# Fitting an antibody to a response regulator receiver protein

A phenylalanine juts from a helix of the target, an archaeal response regulator receiver protein, and both chains of an antibody Fv gather around it. Every structure and every shift in binding described here comes from computation, not measurement.

Target sequence: MKVLVVDDAPFILRALRDSLEARGFEIHEAQSGEEALSAYRDIRPDVVLMDILMPGMNGISVTREIMNIDPSANIIVITAIGKPGLEKECMDAGAKGFILKPFRMRDLLDLIDSLGKGR

Starting antibody: VH: EVQLVQSGAEVKKPGSSVKVSCKASGGSFGWDVISWVRQAPGQGLEWMGGIIEGFDSANYAQKFQGRVTITADESTSTAYMELSSLRSEDTAVYYCARDDLLKGENSEISWGQGTLVTVSS VL: NFMLTQPHSVSESPGKTVTISCTRSSGSIGSNYVYWYQQRPGSAPTTVIYRNSIRPSGVPDRFSGSIDSSSNSASLTISGLKTEDEADYYCQSYDRSAYSYVFGGGTKLTVL

That residue is Phe11. Antibody residues are marked heavy-chain or light-chain and numbered sequentially along each chain; unmarked residues belong to the target. Each design mutates the parent, the best design so far.

## 1. Heavy-chain serine 28 to isoleucine and aspartate 32 to glutamine

Neither original residue, both in CDR-H1, keeps steady contact with the target. Do these mutations confer improved recognition?

Yes, predicted recognition improves, and this design becomes the parent. The new residues make no steady contact either, so contacts explain neither the gain nor which mutation supplies it.

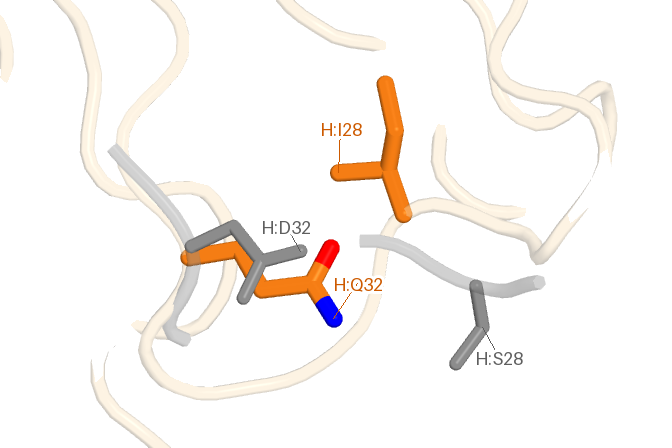
Heavy-chain serine 28 to isoleucine and aspartate 32 to glutamine, with old side chains gray, new ones orange, and no target residue (otherwise blue) close enough to draw. The close-ups each come from a single predicted structure, whose polar contacts are dashed; only those that persist from model to model count as bonds in the text.

## 2. Light-chain tyrosine 99 to phenylalanine

This CDR-L3 tyrosine rests against Pro10 and Arg14 and hydrogen-bonds to Glu29. Is the variant a poorer binder than the parent?

Yes, it is predicted to be poorer, and the parent stays. No reliable pose emerges, but losing the hydroxyl that can bond to Glu29 is a plausible cause.

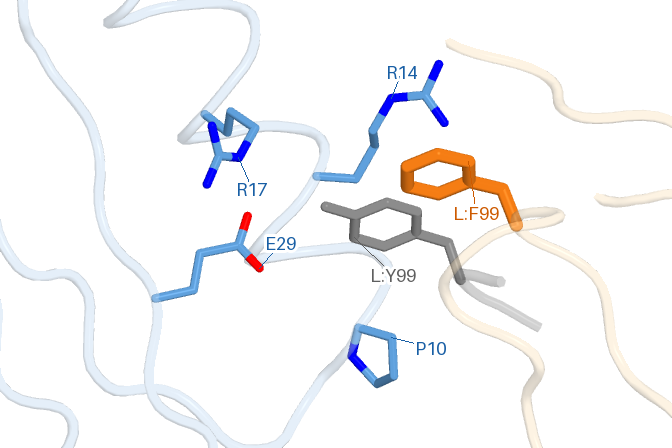
Light-chain tyrosine 99 to phenylalanine, beside Pro10, Arg14, Arg17 and Glu29.

## 3. Heavy-chain tryptophan 31 to leucine

The CDR-H1 tryptophan lies against Ile12, Lys101, Pro102 and Phe103. Is binding gained or reduced with leucine?

Predicted binding is greatly reduced, so tryptophan remains. The variant's placement is uncertain; leucine is probably too small to span the surface that the broad indole ring covers.

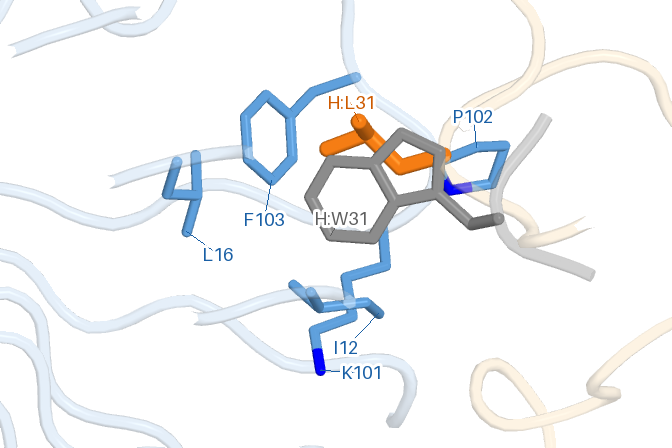
Heavy-chain tryptophan 31 to leucine, beside Ile12, Lys101, Pro102 and Phe103.

## 4. Heavy-chain leucine 101 to phenylalanine and light-chain tyrosine 33 to arginine

The leucine touches Ala9 and Ile12, and the tyrosine touches Asp8 and Pro55. Is their joint replacement enhancing, neutral or detrimental for affinity?

Neutral, as modelled, and the parent stays. The arginine forms a salt bridge with Asp8, while the phenylalanine touches only Ile12. Elsewhere, heavy-chain Leu102 gains Ala80 and light-chain Tyr99 loses Pro10. Gains and losses may cancel.

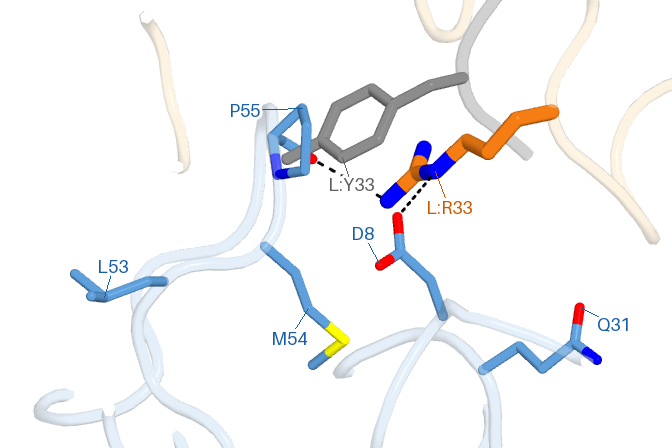
Light-chain tyrosine 33 to arginine, beside Asp8, Met54 and Pro55.

## 5. Heavy-chain isoleucine 52 to leucine

This CDR-H2 isoleucine sits against Phe11. Is the mutation affinity-enhancing, affinity-reducing or affinity-neutral?

It is predicted to enhance affinity and is carried forward. Leucine still meets Phe11, and heavy-chain Glu105 now reaches Leu53. Moving the side chain's branch away from the backbone may let the interface settle more comfortably.

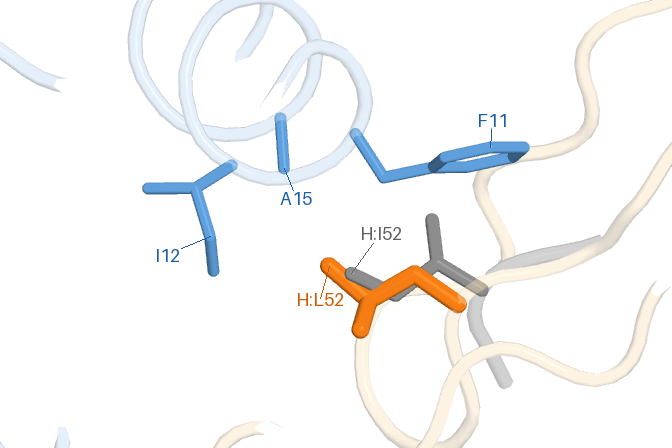
Heavy-chain isoleucine 52 to leucine, beside Phe11, Ile12 and Ala15.

## 6. Light-chain serine 31 to valine and serine 100 to leucine

The first serine grazes Asp8, Gln31, Ser32 and Pro55; the second grazes Pro10. True or false: these mutations would favor binding?

False; they disfavor computed binding and are dropped. The valine only brushes Gln31 and Pro55, and the leucine finds no lasting contact. The pair seems to add hydrophobic bulk without useful packing.

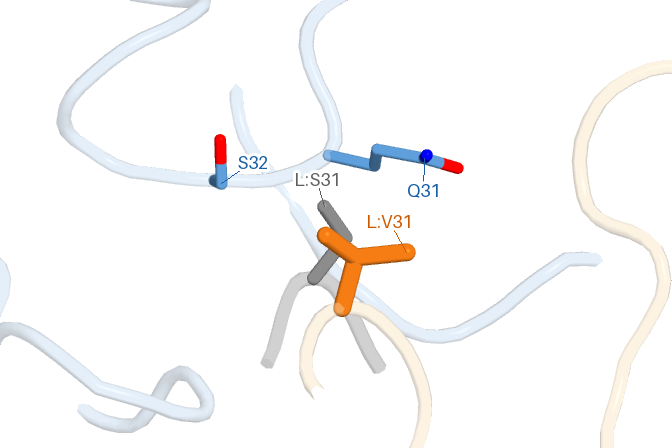
Light-chain serine 31 to valine, beside Gln31 and Ser32.

## 7. Heavy-chain leucine 102 to valine and light-chain tyrosine 101 to leucine

The CDR-H3 leucine contacts Lys101 and Pro102, while the CDR-L3 tyrosine covers Pro10 and Phe11. Does this pair improve recognition?

No, predicted recognition worsens, and neither is kept. Valine retains its partners, but the new leucine only skims Phe11. Heavy-chain Asn59 gains packing with Arg14, and light-chain Tyr99 loses packing with Glu29. The missing aromatic ring may be responsible, though neither mutation is tested alone.

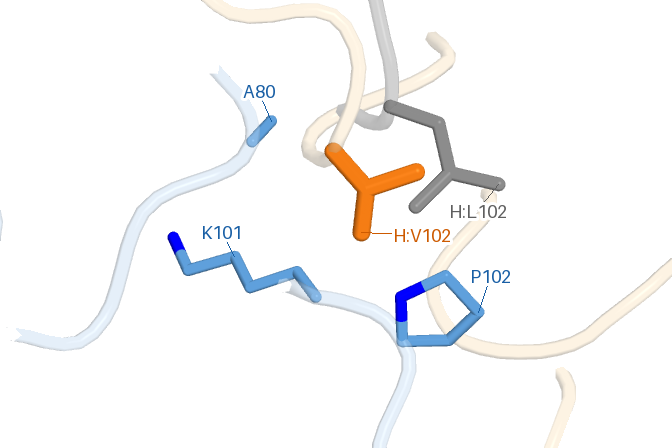
Heavy-chain leucine 102 to valine, beside Ala80, Lys101 and Pro102.

## 8. Light-chain arginine 96 to tyrosine

This CDR-L3 arginine lies along Leu13 and Gln31 and forms salt bridges with Glu29 and Glu35. Is the variant a poorer binder than the parent?

No, it is modelled as roughly equivalent, and the parent stays. Tyrosine contacts Asp8, Pro10, Leu13 and Gln31 and hydrogen-bonds to the backbone of Asp8 and Ala9, apparently making up for the lost salt bridges.

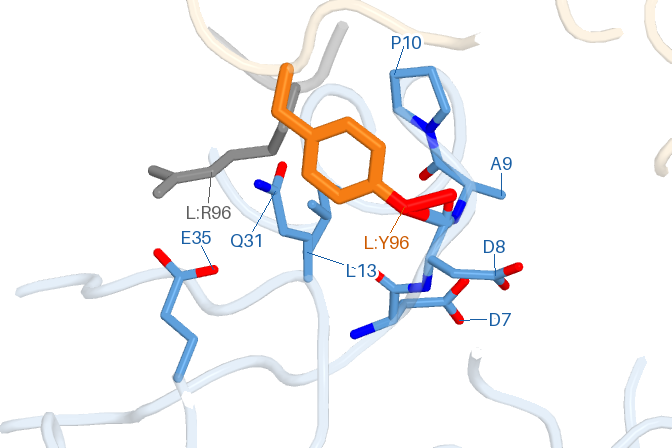
Light-chain arginine 96 to tyrosine, beside Asp8, Ala9, Pro10, Leu13 and Gln31.

## 9. Light-chain arginine 51 to threonine

This CDR-L2 arginine makes only glancing contact with Leu53. Is binding gained or reduced with threonine?

Reduced, by prediction, so arginine remains. Threonine has no steady target contact, and heavy-chain Glu105 loses Leu53. The arginine may help position that CDR-H3 residue.

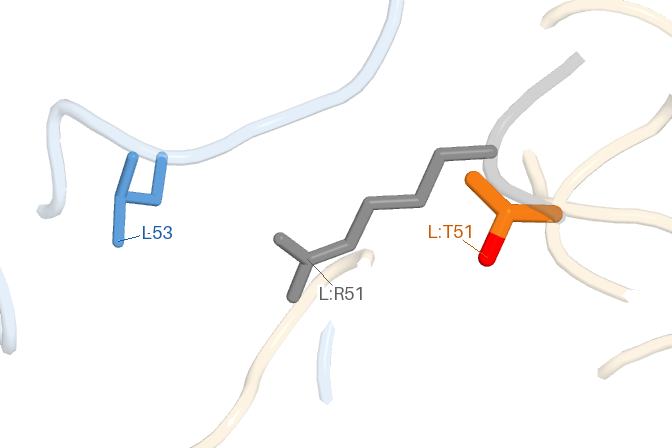
Light-chain arginine 51 to threonine, beside Leu53.

## 10. Heavy-chain valine 33 to isoleucine

The CDR-H1 valine presses against Phe11. Is the mutation's effect on affinity enhancing, neutral or detrimental?

The computed effect is detrimental, and valine stays. Isoleucine also touches Phe11, so the contacts offer no explanation; perhaps the extra carbon crowds a snug space.

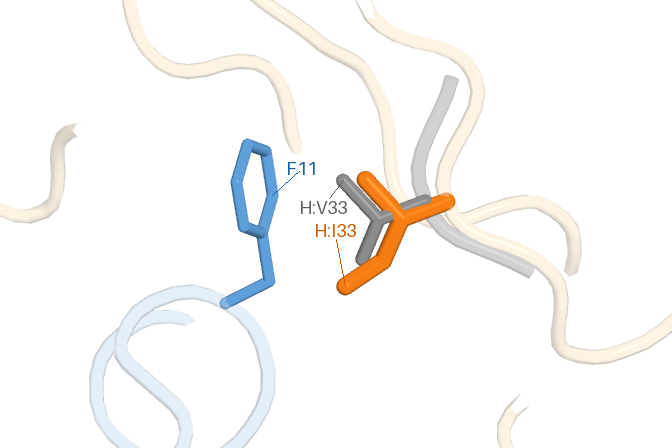
Heavy-chain valine 33 to isoleucine, beside Phe11.

## 11. Light-chain arginine 96 to isoleucine

The parent's arginine still touches Leu13 and Gln31 and pairs with Glu29 and Glu35. Is isoleucine affinity-enhancing, affinity-reducing or affinity-neutral?

Affinity-enhancing, as predicted, and this design becomes the parent. Isoleucine nestles against Pro10, Leu13 and Gln31. Compact nonpolar packing may be worth more here than salt bridges, whose charges must compete with water.

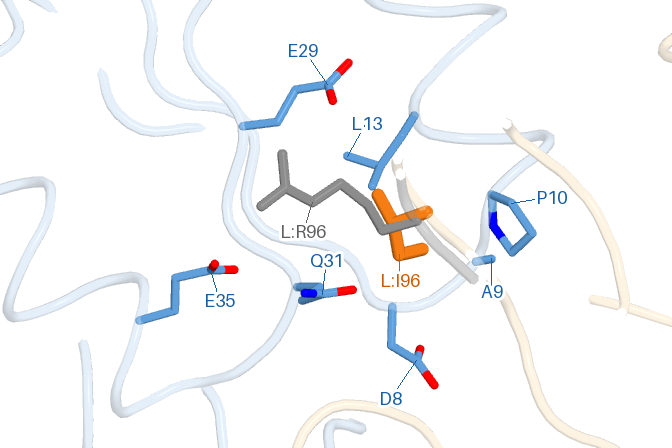
Light-chain arginine 96 to isoleucine, beside Pro10, Leu13, Glu29, Gln31 and Glu35.

## 12. Heavy-chain glutamate 53 to proline

This CDR-H2 glutamate has no lasting target contact. True or false: proline would favor binding?

True; modelled binding improves, and proline is kept. It makes no steady contact itself, but heavy-chain Leu52 and Phe55 both gain contact with Ile12. Proline restricts the backbone and may hold the loop in a useful shape.

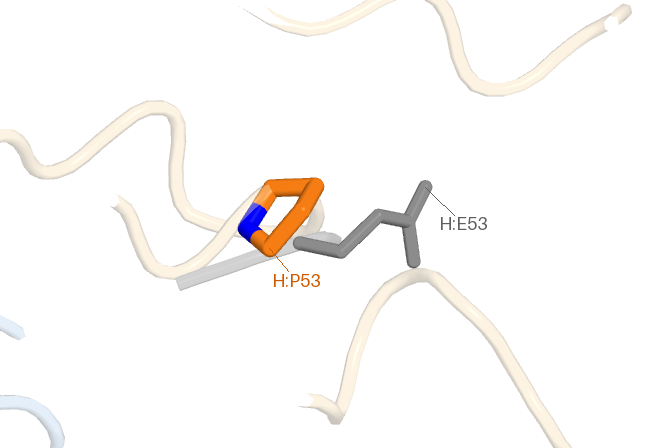
Heavy-chain glutamate 53 to proline, with no target residue near enough to draw.

## 13. Light-chain tyrosine 33 to leucine

This CDR-L1 tyrosine now touches Asp8, Met54 and Pro55 and hydrogen-bonds to the Met54 backbone. Does leucine confer improved recognition?

No; predicted recognition is about the same, and tyrosine stays. Leucine keeps only Pro55, suggesting that the other contacts add little net benefit.

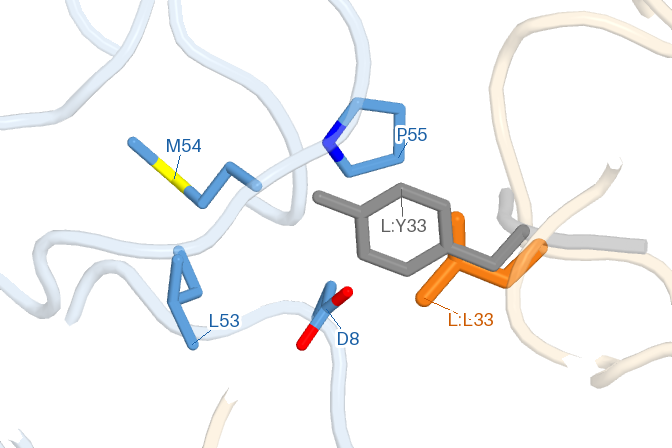
Light-chain tyrosine 33 to leucine, beside Asp8, Met54 and Pro55.

## 14. Heavy-chain glutamate 105 to proline and light-chain tyrosine 99 to glutamine

The glutamate contacts Leu53 and Ile81. The tyrosine lies against Pro10, Arg14 and Glu29, hydrogen-bonding to the last. Is this variant a poorer binder than the parent?

Yes, it is expected to be poorer and is set aside. Proline keeps the glutamate's partners. Glutamine hydrogen-bonds to Arg14 but loses Glu29 and Pro10, and light-chain Ile96 and Tyr101 also lose Pro10. As in design 2, removing the tyrosine is a likely cause, though proline may contribute.

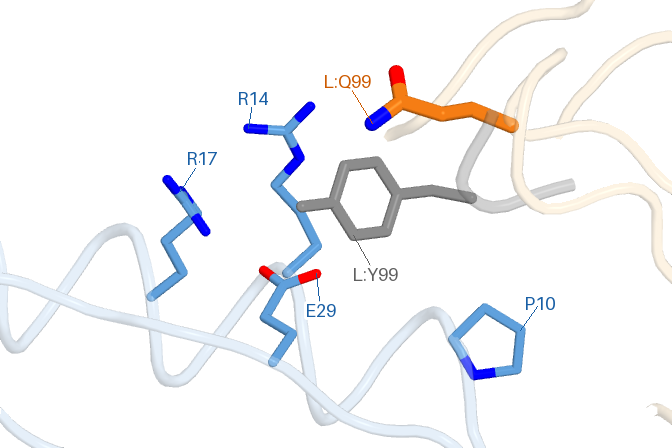
Light-chain tyrosine 99 to glutamine, beside Pro10, Arg14, Arg17 and Glu29.

## 15. Heavy-chain isoleucine 51 to valine and leucine 52 to phenylalanine

The isoleucine brushes Phe11, while the leucine sits against Phe11 and Ile12. Is binding gained or reduced?

Neither; computed binding is essentially unchanged, and the parent stays. Valine still brushes Phe11. Phenylalanine adds Ala15, but heavy-chain Trp31 and Phe55 lose Ile12, so the larger ring may simply redistribute the packing.

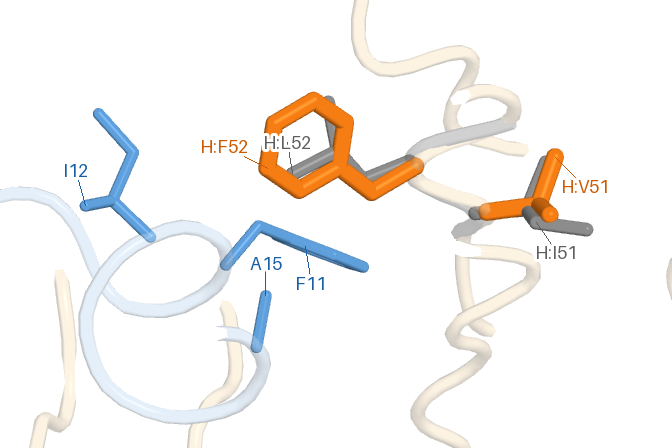
Heavy-chain isoleucine 51 to valine and leucine 52 to phenylalanine, beside Phe11, Ile12 and Ala15.

## What the target wants

Design 12 is the best overall, with far better predicted binding than the start and a confidently modelled interface. It carries heavy-chain Ile28, Gln32, Leu52 and Pro53, plus light-chain Ile96.

Final antibody: VH: EVQLVQSGAEVKKPGSSVKVSCKASGGIFGWQVISWVRQAPGQGLEWMGGILPGFDSANYAQKFQGRVTITADESTSTAYMELSSLRSEDTAVYYCARDDLLKGENSEISWGQGTLVTVSS VL: NFMLTQPHSVSESPGKTVTISCTRSSGSIGSNYVYWYQQRPGSAPTTVIYRNSIRPSGVPDRFSGSIDSSSNSASLTISGLKTEDEADYYCQSYDISAYSYVFGGGTKLTVL

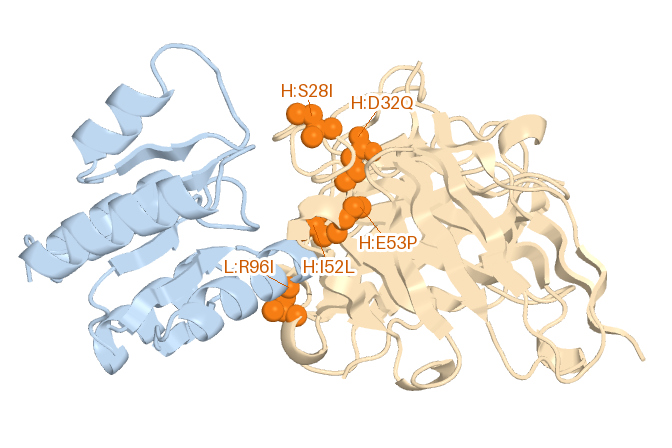
The final complex, with the target pale blue, the antibody pale orange and side chains that differ from the start as orange spheres.

The predictions favor close nonpolar packing around Pro10, Phe11 and Ile12. On the heavy chain, that means a broad tryptophan at 31 reaching across to Pro102, a small valine at 33, and leucine at 52 followed by proline. On the light chain, they favor compact isoleucine at 96, tyrosine at 99 bonding to Glu29, and probably an aromatic ring at 101. Light-chain position 33 is more tolerant.

They disfavor shrinking heavy-chain Trp31, enlarging heavy-chain Val33, removing the hydroxyl of light-chain Tyr99, or making light-chain positions 31 and 100 hydrophobic together. They also favor keeping light-chain Arg51, even though it scarcely touches the target.